Side chains at the interface of a minibinder and a DUF3768 domain

The starting design is a 92-residue minibinder that lays four strands and their neighbouring loops against a DUF3768 domain-containing protein. All structures and effects on binding described here come from computational prediction, not from experiment.

Target sequence: MTNYKEQNTNILQSQIIVALNDRLRKYGVGGRIVMTQGIAALQQSVIHDIVQAIRSFNSFTEENDPHAEHDFGFVQIGQHSVFWKIDYYDESLSMHSPDKADPNVTVRVMTIMLADEY

Starting binder: MSEEERRRIAEQGRRLVEEVLRRFGVEGELEELEDGVVALSPPDDDGYVLQVIALIDSRDDDYLEVKAWRERPDEMYLNLSLPYFKRVRIER

Structure prediction before any mutation:
Amino acid sequence: MTNYKEQNTNILQSQIIVALNDRLRKYGVGGRIVMTQGIAALQQSVIHDIVQAIRSFNSFTEENDPHAEHDFGFVQIGQHSVFWKIDYYDESLSMHSPDKADPNVTVRVMTIMLADEY
Amino acid sequence: MSEEERRRIAEQGRRLVEEVLRRFGVEGELEELEDGVVALSPPDDDGYVLQVIALIDSRDDDYLEVKAWRERPDEMYLNLSLPYFKRVRIER
């Protein structure tokens, strides 16, 4: 049985992860934002609308966000179906981060992609 | 995951990374790491290396996610677009 100390530690780590992911998505701070070639080829006004929709995204559900980390979402801009996804890498961008709750050992990268590219 | 399965995934990752290196016409030393395969090209004339990784997708462990981006050792990643991105179903 998980004791209260361990349970509280897990809640705090989850809150840290959400806060770091939301900060990157909303403000572009604490990580890198990149787009696939499919997104980059769109008209600049469409790219702008996609980025703004991602910044304001708030439709997290247990189905699309089962771990409550705010690391993935879907937006529709006109005919374009778009996913955004935050991944956690080690400092050299060579493998997954050893601790996604620790920004000192994690490089966060949000990738914006067309749904058919994912 | 069994040691045999891990070995098969690493072999697939190596092939995918080698294919990307060929696509970009560069050479690179492949390295198997705990959860993926990575390669780095030599620096180009401007000091950028092409880094290619193949990692198990964080949302769906039936897939490898293959990415490439340009890095310069003394800078953060500066490109807004990835030179390469593809998801590939793991051969089981």

The binder's Leu33, Asp35, Val38, Gln51, Ile53, Leu55 and Trp69 gather around the target's Tyr89 and its loop from Ser92 to His96. The binder's Asp57, Arg59, Glu65 and Lys67 meet a charged patch formed by target Asp71, Lys85 and Asp87. Binder residues 80 to 87 run past target Val34 to Gln37 and reach Tyr118. Each round mutates the current lead, the best design so far, and is judged against it.

Round 1 is Tyr77Ser, and the predicted verdict is an equivalent binder. This loop tyrosine only grazes target Arg32, and serine makes no lasting contact, so there seems little to lose in this pose. The starting design remains the current lead.

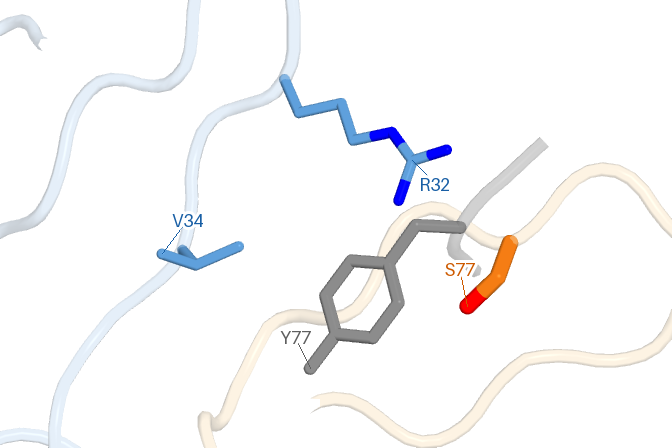
Tyr77Ser near target Arg32 and Val34, with the old side chain gray, the new one orange and target residues blue. The close-ups each come from a single predicted structure, whose polar contacts are dashed; the text follows the consensus of the predictions, so the two can differ.

In round 2, the Trp69Phe variant is predicted to bind far better. On the third strand, tryptophan rests against target Tyr89, whereas phenylalanine touches Leu93 as well. Elsewhere, binder Tyr77 gains a backbone hydrogen bond to target Arg32, and binder Leu80 settles against target Arg32 and Val34, although some polar contacts are lost. The smaller ring may let the surfaces fit more closely. Phe69 is carried forward.

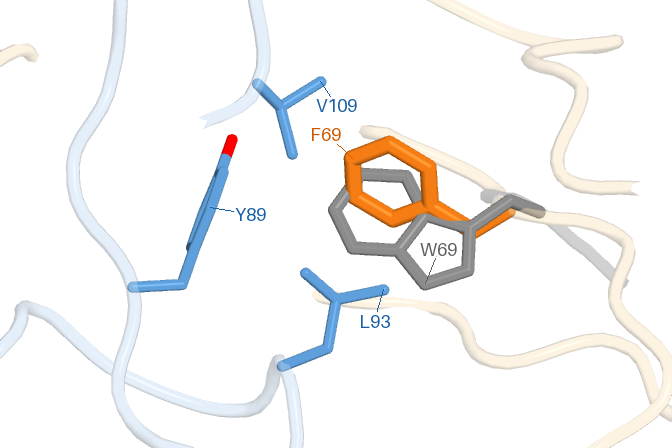
Trp69Phe with target Tyr89, Leu93 and Val109.

With Gln51Lys in round 3, predicted binding comes out weaker than for the current lead. Glutamine on the second strand hydrogen bonds to the backbone of target Ser92 and Leu93. Lysine still touches Leu93 but bonds only to Ser92, suggesting that an amide better matches this stretch of backbone.

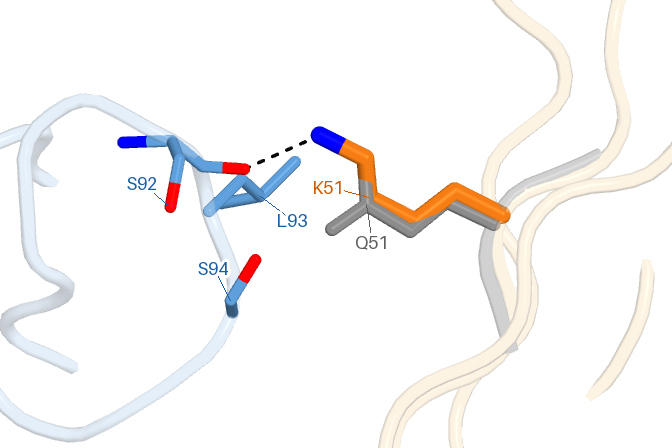
Gln51Lys beside target Ser92, Leu93 and Ser94.

Round 4 is Arg59Tyr, and the computed verdict is an impaired binder. The loop arginine forms a salt bridge with target Asp71 and lies against Phe72 and Lys85. Tyrosine keeps those neighbours and adds target Pro66 and His67, but offers Asp71 only a hydrogen bond. Broader contact apparently does not repay the lost charge pair.

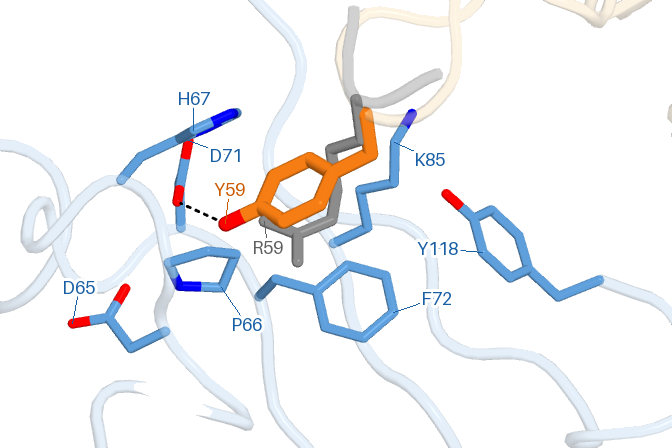
Arg59Tyr among target Pro66, His67, Asp71, Phe72 and Lys85.

In round 5, the Leu82His variant is expected to bind far worse. The loop leucine sits against target Val34, a nonpolar pairing that a polar ring would plausibly disturb. The variant cannot be placed reliably on the target, so its own contacts are unknown.

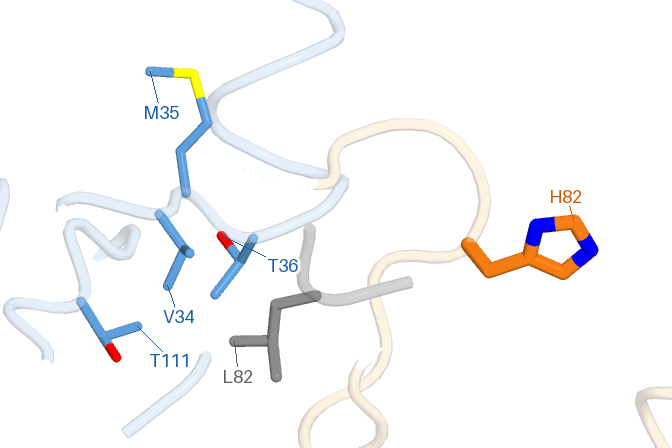
Leu82His laid onto the earlier design's pose, with target Val34, Met35, Thr36 and Thr111.

With Tyr77Thr in round 6, modelled binding comes out weaker. In the current lead, Tyr77 lies against target Arg32 and Val107, bonds through its backbone to Arg32, and hydrogen bonds to the backbone of target Glu91. Threonine holds none of these. The contrast with round 1 probably reflects the background: the tyrosine has more to lose once the binder carries Phe69.

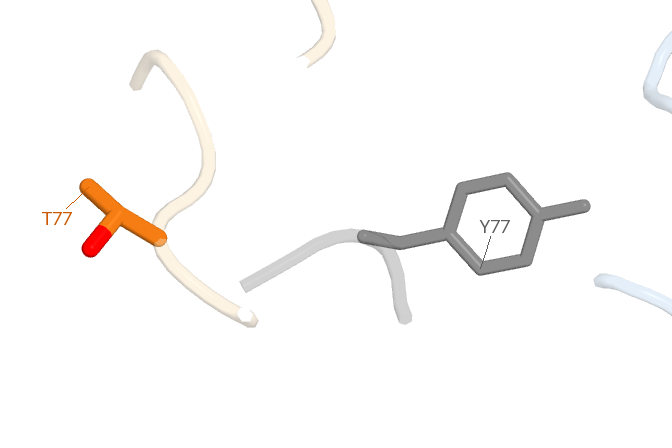
Tyr77Thr, with the old binder laid onto the new pose and no target residue close enough to draw.

Round 7 is Phe69Tyr, and the predicted verdict is an equivalent binder. The ring still touches target Tyr89 and Leu93, and a new hydrogen bond to Tyr89 brings no clear benefit. The fit of a single aromatic ring seems to be what matters. Phe69 stays.

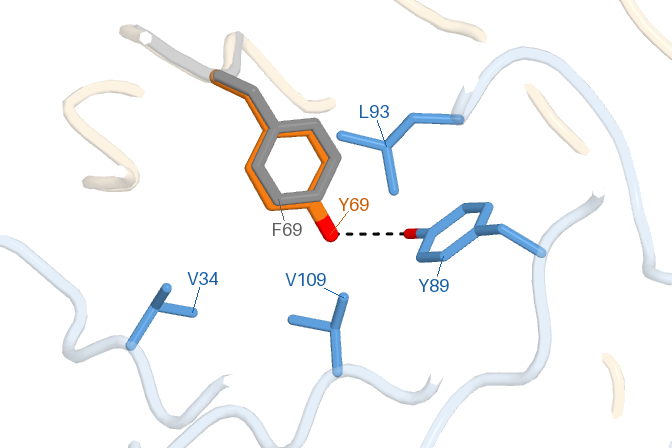
Phe69Tyr with target Val34, Tyr89, Leu93 and Val109.

In round 8, the Arg59Lys variant is predicted to bind worse. Lysine preserves the salt bridge to target Asp71 and the contacts with Phe72 and Lys85, so the local contacts do not explain the drop. Positive charge alone appears insufficient.

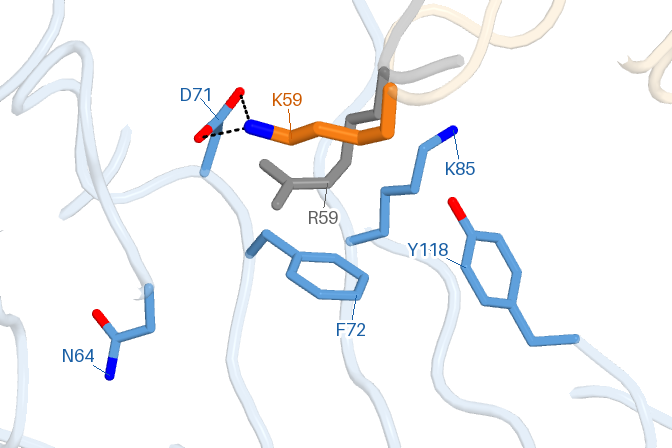
Arg59Lys near target Asp71, Phe72 and Lys85.

With Tyr77Val in round 9, computed binding comes out weaker than for the current lead. Like threonine, valine gives up the contacts with target Arg32, Glu91 and Val107. A short branched side chain, polar or not, seems unable to span the gap.

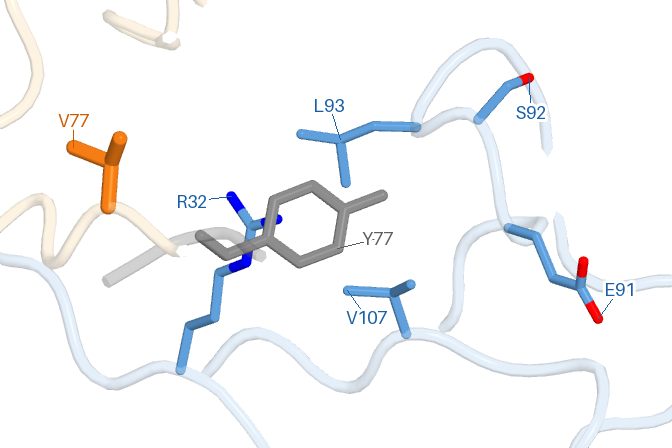
Tyr77Val with target Arg32, Glu91, Ser92, Leu93 and Val107.

Round 10 is Gln51Asn, and the predicted verdict is a severely impaired binder. No trustworthy pose emerges. Asparagine keeps the amide but is one carbon shorter, which may leave the backbone of target Ser92 and Leu93 out of reach.

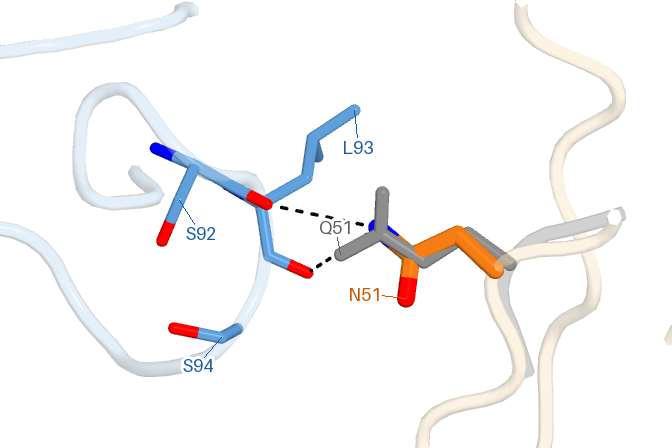
Gln51Asn beside target Ser92, Leu93 and Ser94.

In round 11, the Leu55Ser variant is expected to bind far worse. Leucine on the second strand nestles among target Tyr89, Met95 and His96. Small, polar serine would presumably leave a hollow there, though the variant's placement is too uncertain to show it.

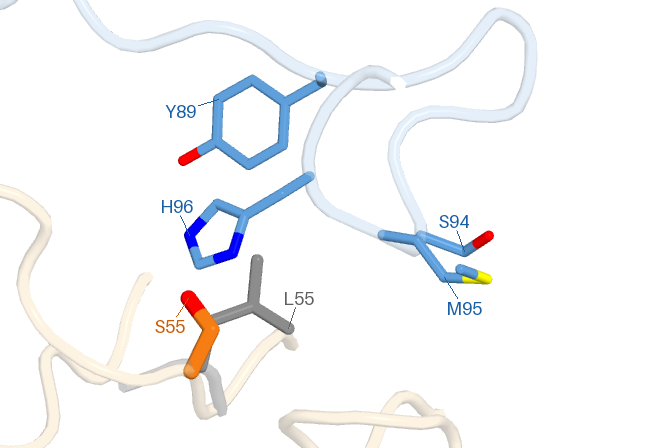
Leu55Ser with target Tyr89, Ser94, Met95 and His96.

With Asp35Tyr in round 12, predicted binding comes out far weaker. The loop aspartate touches target His96 and hydrogen bonds to its backbone, while tyrosine finds no stable partner. A compact carboxylate is a good acceptor for a backbone NH, and the bulky ring probably cannot take its place.

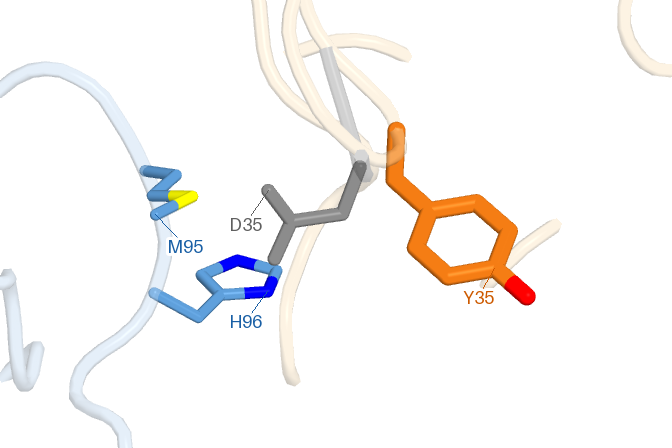
Asp35Tyr near target Met95 and His96.

Round 13 is Leu78Trp, and the computed verdict is an impaired binder. The loop leucine merely brushes target Arg32, whereas tryptophan leans on target Ile33. That looks like a gain, so the contacts leave this result unexplained.

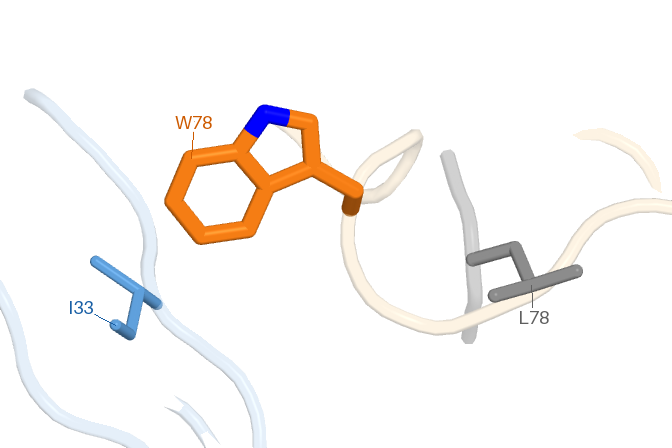
Leu78Trp with target Ile33, the old binder laid onto the new pose.

In round 14, the Leu82Gln variant is predicted to bind far worse. Glutamine still meets target Val34, but binder Ile53 loses target Ser94 and binder Phe69 loses target Leu93. Taken with the histidine result, this suggests that position 82 needs a nonpolar side chain.

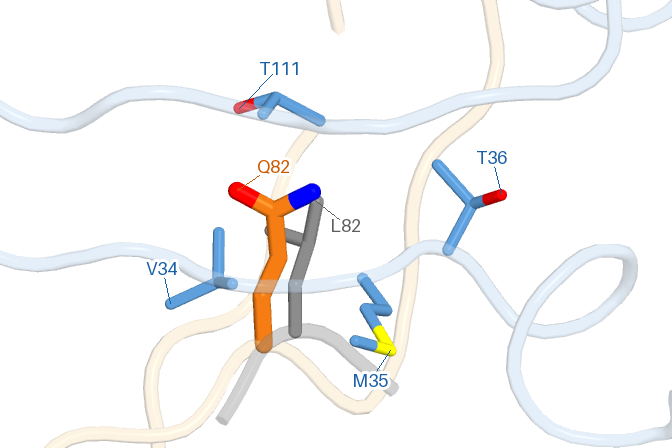
Leu82Gln with target Val34, Met35, Thr36 and Thr111.

With Arg59Asn in round 15, modelled binding comes out weaker. Asparagine touches target Lys85 and hydrogen bonds to Tyr118, but loses Asp71 and Phe72. The replacements at this position together suggest that arginine's combination of charge, reach and a flat end group suits the site.

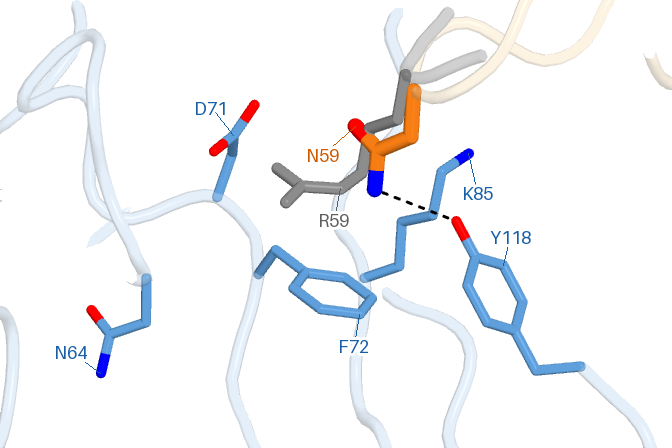
Arg59Asn near target Asp71, Phe72, Lys85 and Tyr118.

Round 16 is Arg87Ala, and the predicted verdict is a greatly impaired binder. Arginine on the fourth strand lies against target Tyr118, while alanine scarcely reaches Glu117 or Tyr118. Losing a long side chain beside the aromatic ring is a likely cause, although binder Tyr77 and Leu80 also lose contacts.

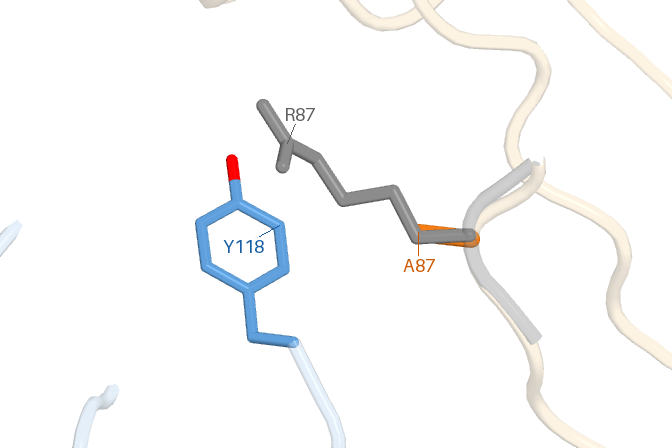
Arg87Ala beside target Tyr118.

In round 17, the Ser58Arg variant is expected to bind worse. The loop serine hydrogen bonds to target Asp87. Arginine forms no salt bridge with that acid and instead rests on target His96, while binder Asp57 loses its bond to target Tyr118. The longer side chain may simply overshoot its potential partner.

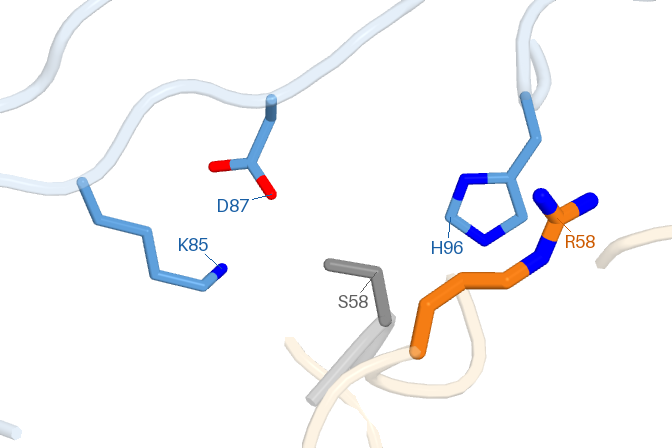
Ser58Arg with target Lys85, Asp87 and His96.

With Leu33Thr in round 18, predicted binding comes out far stronger than for the current lead. Threonine keeps this loop position in contact with target Ser94 and Met95 and adds a hydrogen bond to the Ser94 backbone, which leucine's side chain cannot make. That bond plausibly drives the gain, though other contacts shift too. Thr33 is carried forward.

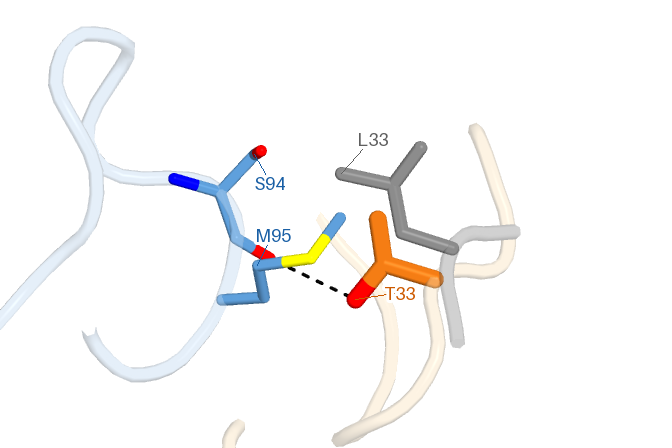
Leu33Thr beside target Ser94 and Met95.

Round 19 is Glu71Tyr, and the predicted verdict is an improved binder. This third-strand position trades a salt bridge with target Arg32 for contact with target Leu93. Among other shifts, binder Phe69 regains target Tyr89 and binder Ser58 loses its bond to target Asp87. Covering a nonpolar side chain may be worth more than a salt bridge that comes and goes between variants. Tyr71 is kept.

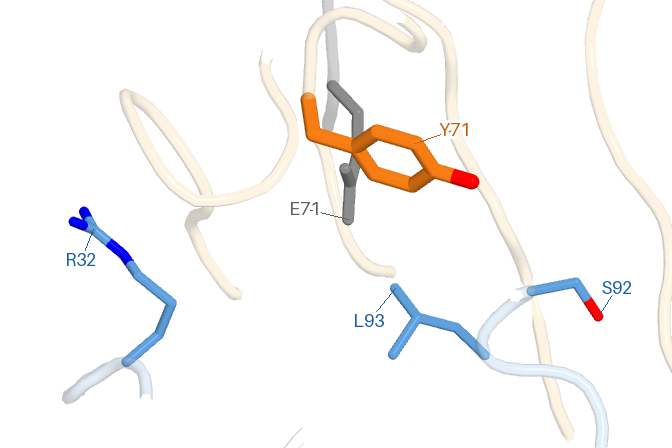
Glu71Tyr with target Arg32, Ser92 and Leu93.

The best design overall combines Leu33Thr, Trp69Phe and Glu71Tyr. It is predicted to bind far better than the start, and its interface is modelled with confidence.

Final binder: MSEEERRRIAEQGRRLVEEVLRRFGVEGELEETEDGVVALSPPDDDGYVLQVIALIDSRDDDYLEVKAFRYRPDEMYLNLSLPYFKRVRIER

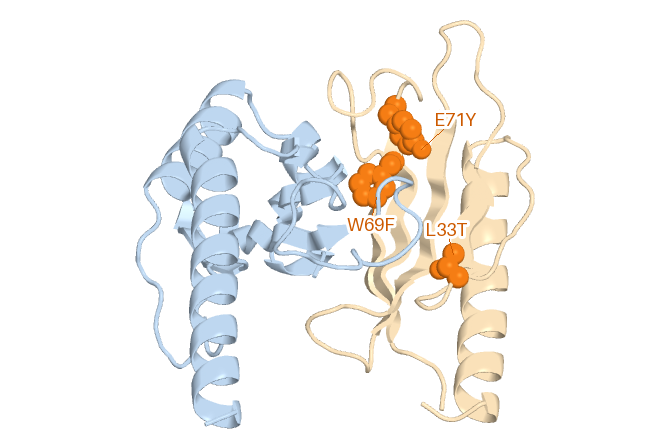
The whole final complex, with the target pale blue, the binder pale orange and side chains that differ from the start as orange spheres.

Along the target's Ser92 to His96 loop, the predictions favor binder side chains that hydrogen bond to backbone: Thr33, Asp35 and Gln51. Around target Tyr89 and Leu93, they favor leucine at binder position 55, phenylalanine or tyrosine at 69, and tyrosine at 71. They also favor binder Leu82 against target Val34, binder Arg59 at target Asp71, binder Arg87 against target Tyr118 and, with Phe69 in the binder, its Tyr77 beside target Arg32.

The predictions disfavor polar replacements at binder positions 55 and 82, shorter side chains at 51 and 87, threonine or valine at 77, and lysine at 51. Every substitute tried for Arg59 fares worse in the models, as do the bulky residues tried at 35, 58 and 78 and tryptophan at 69.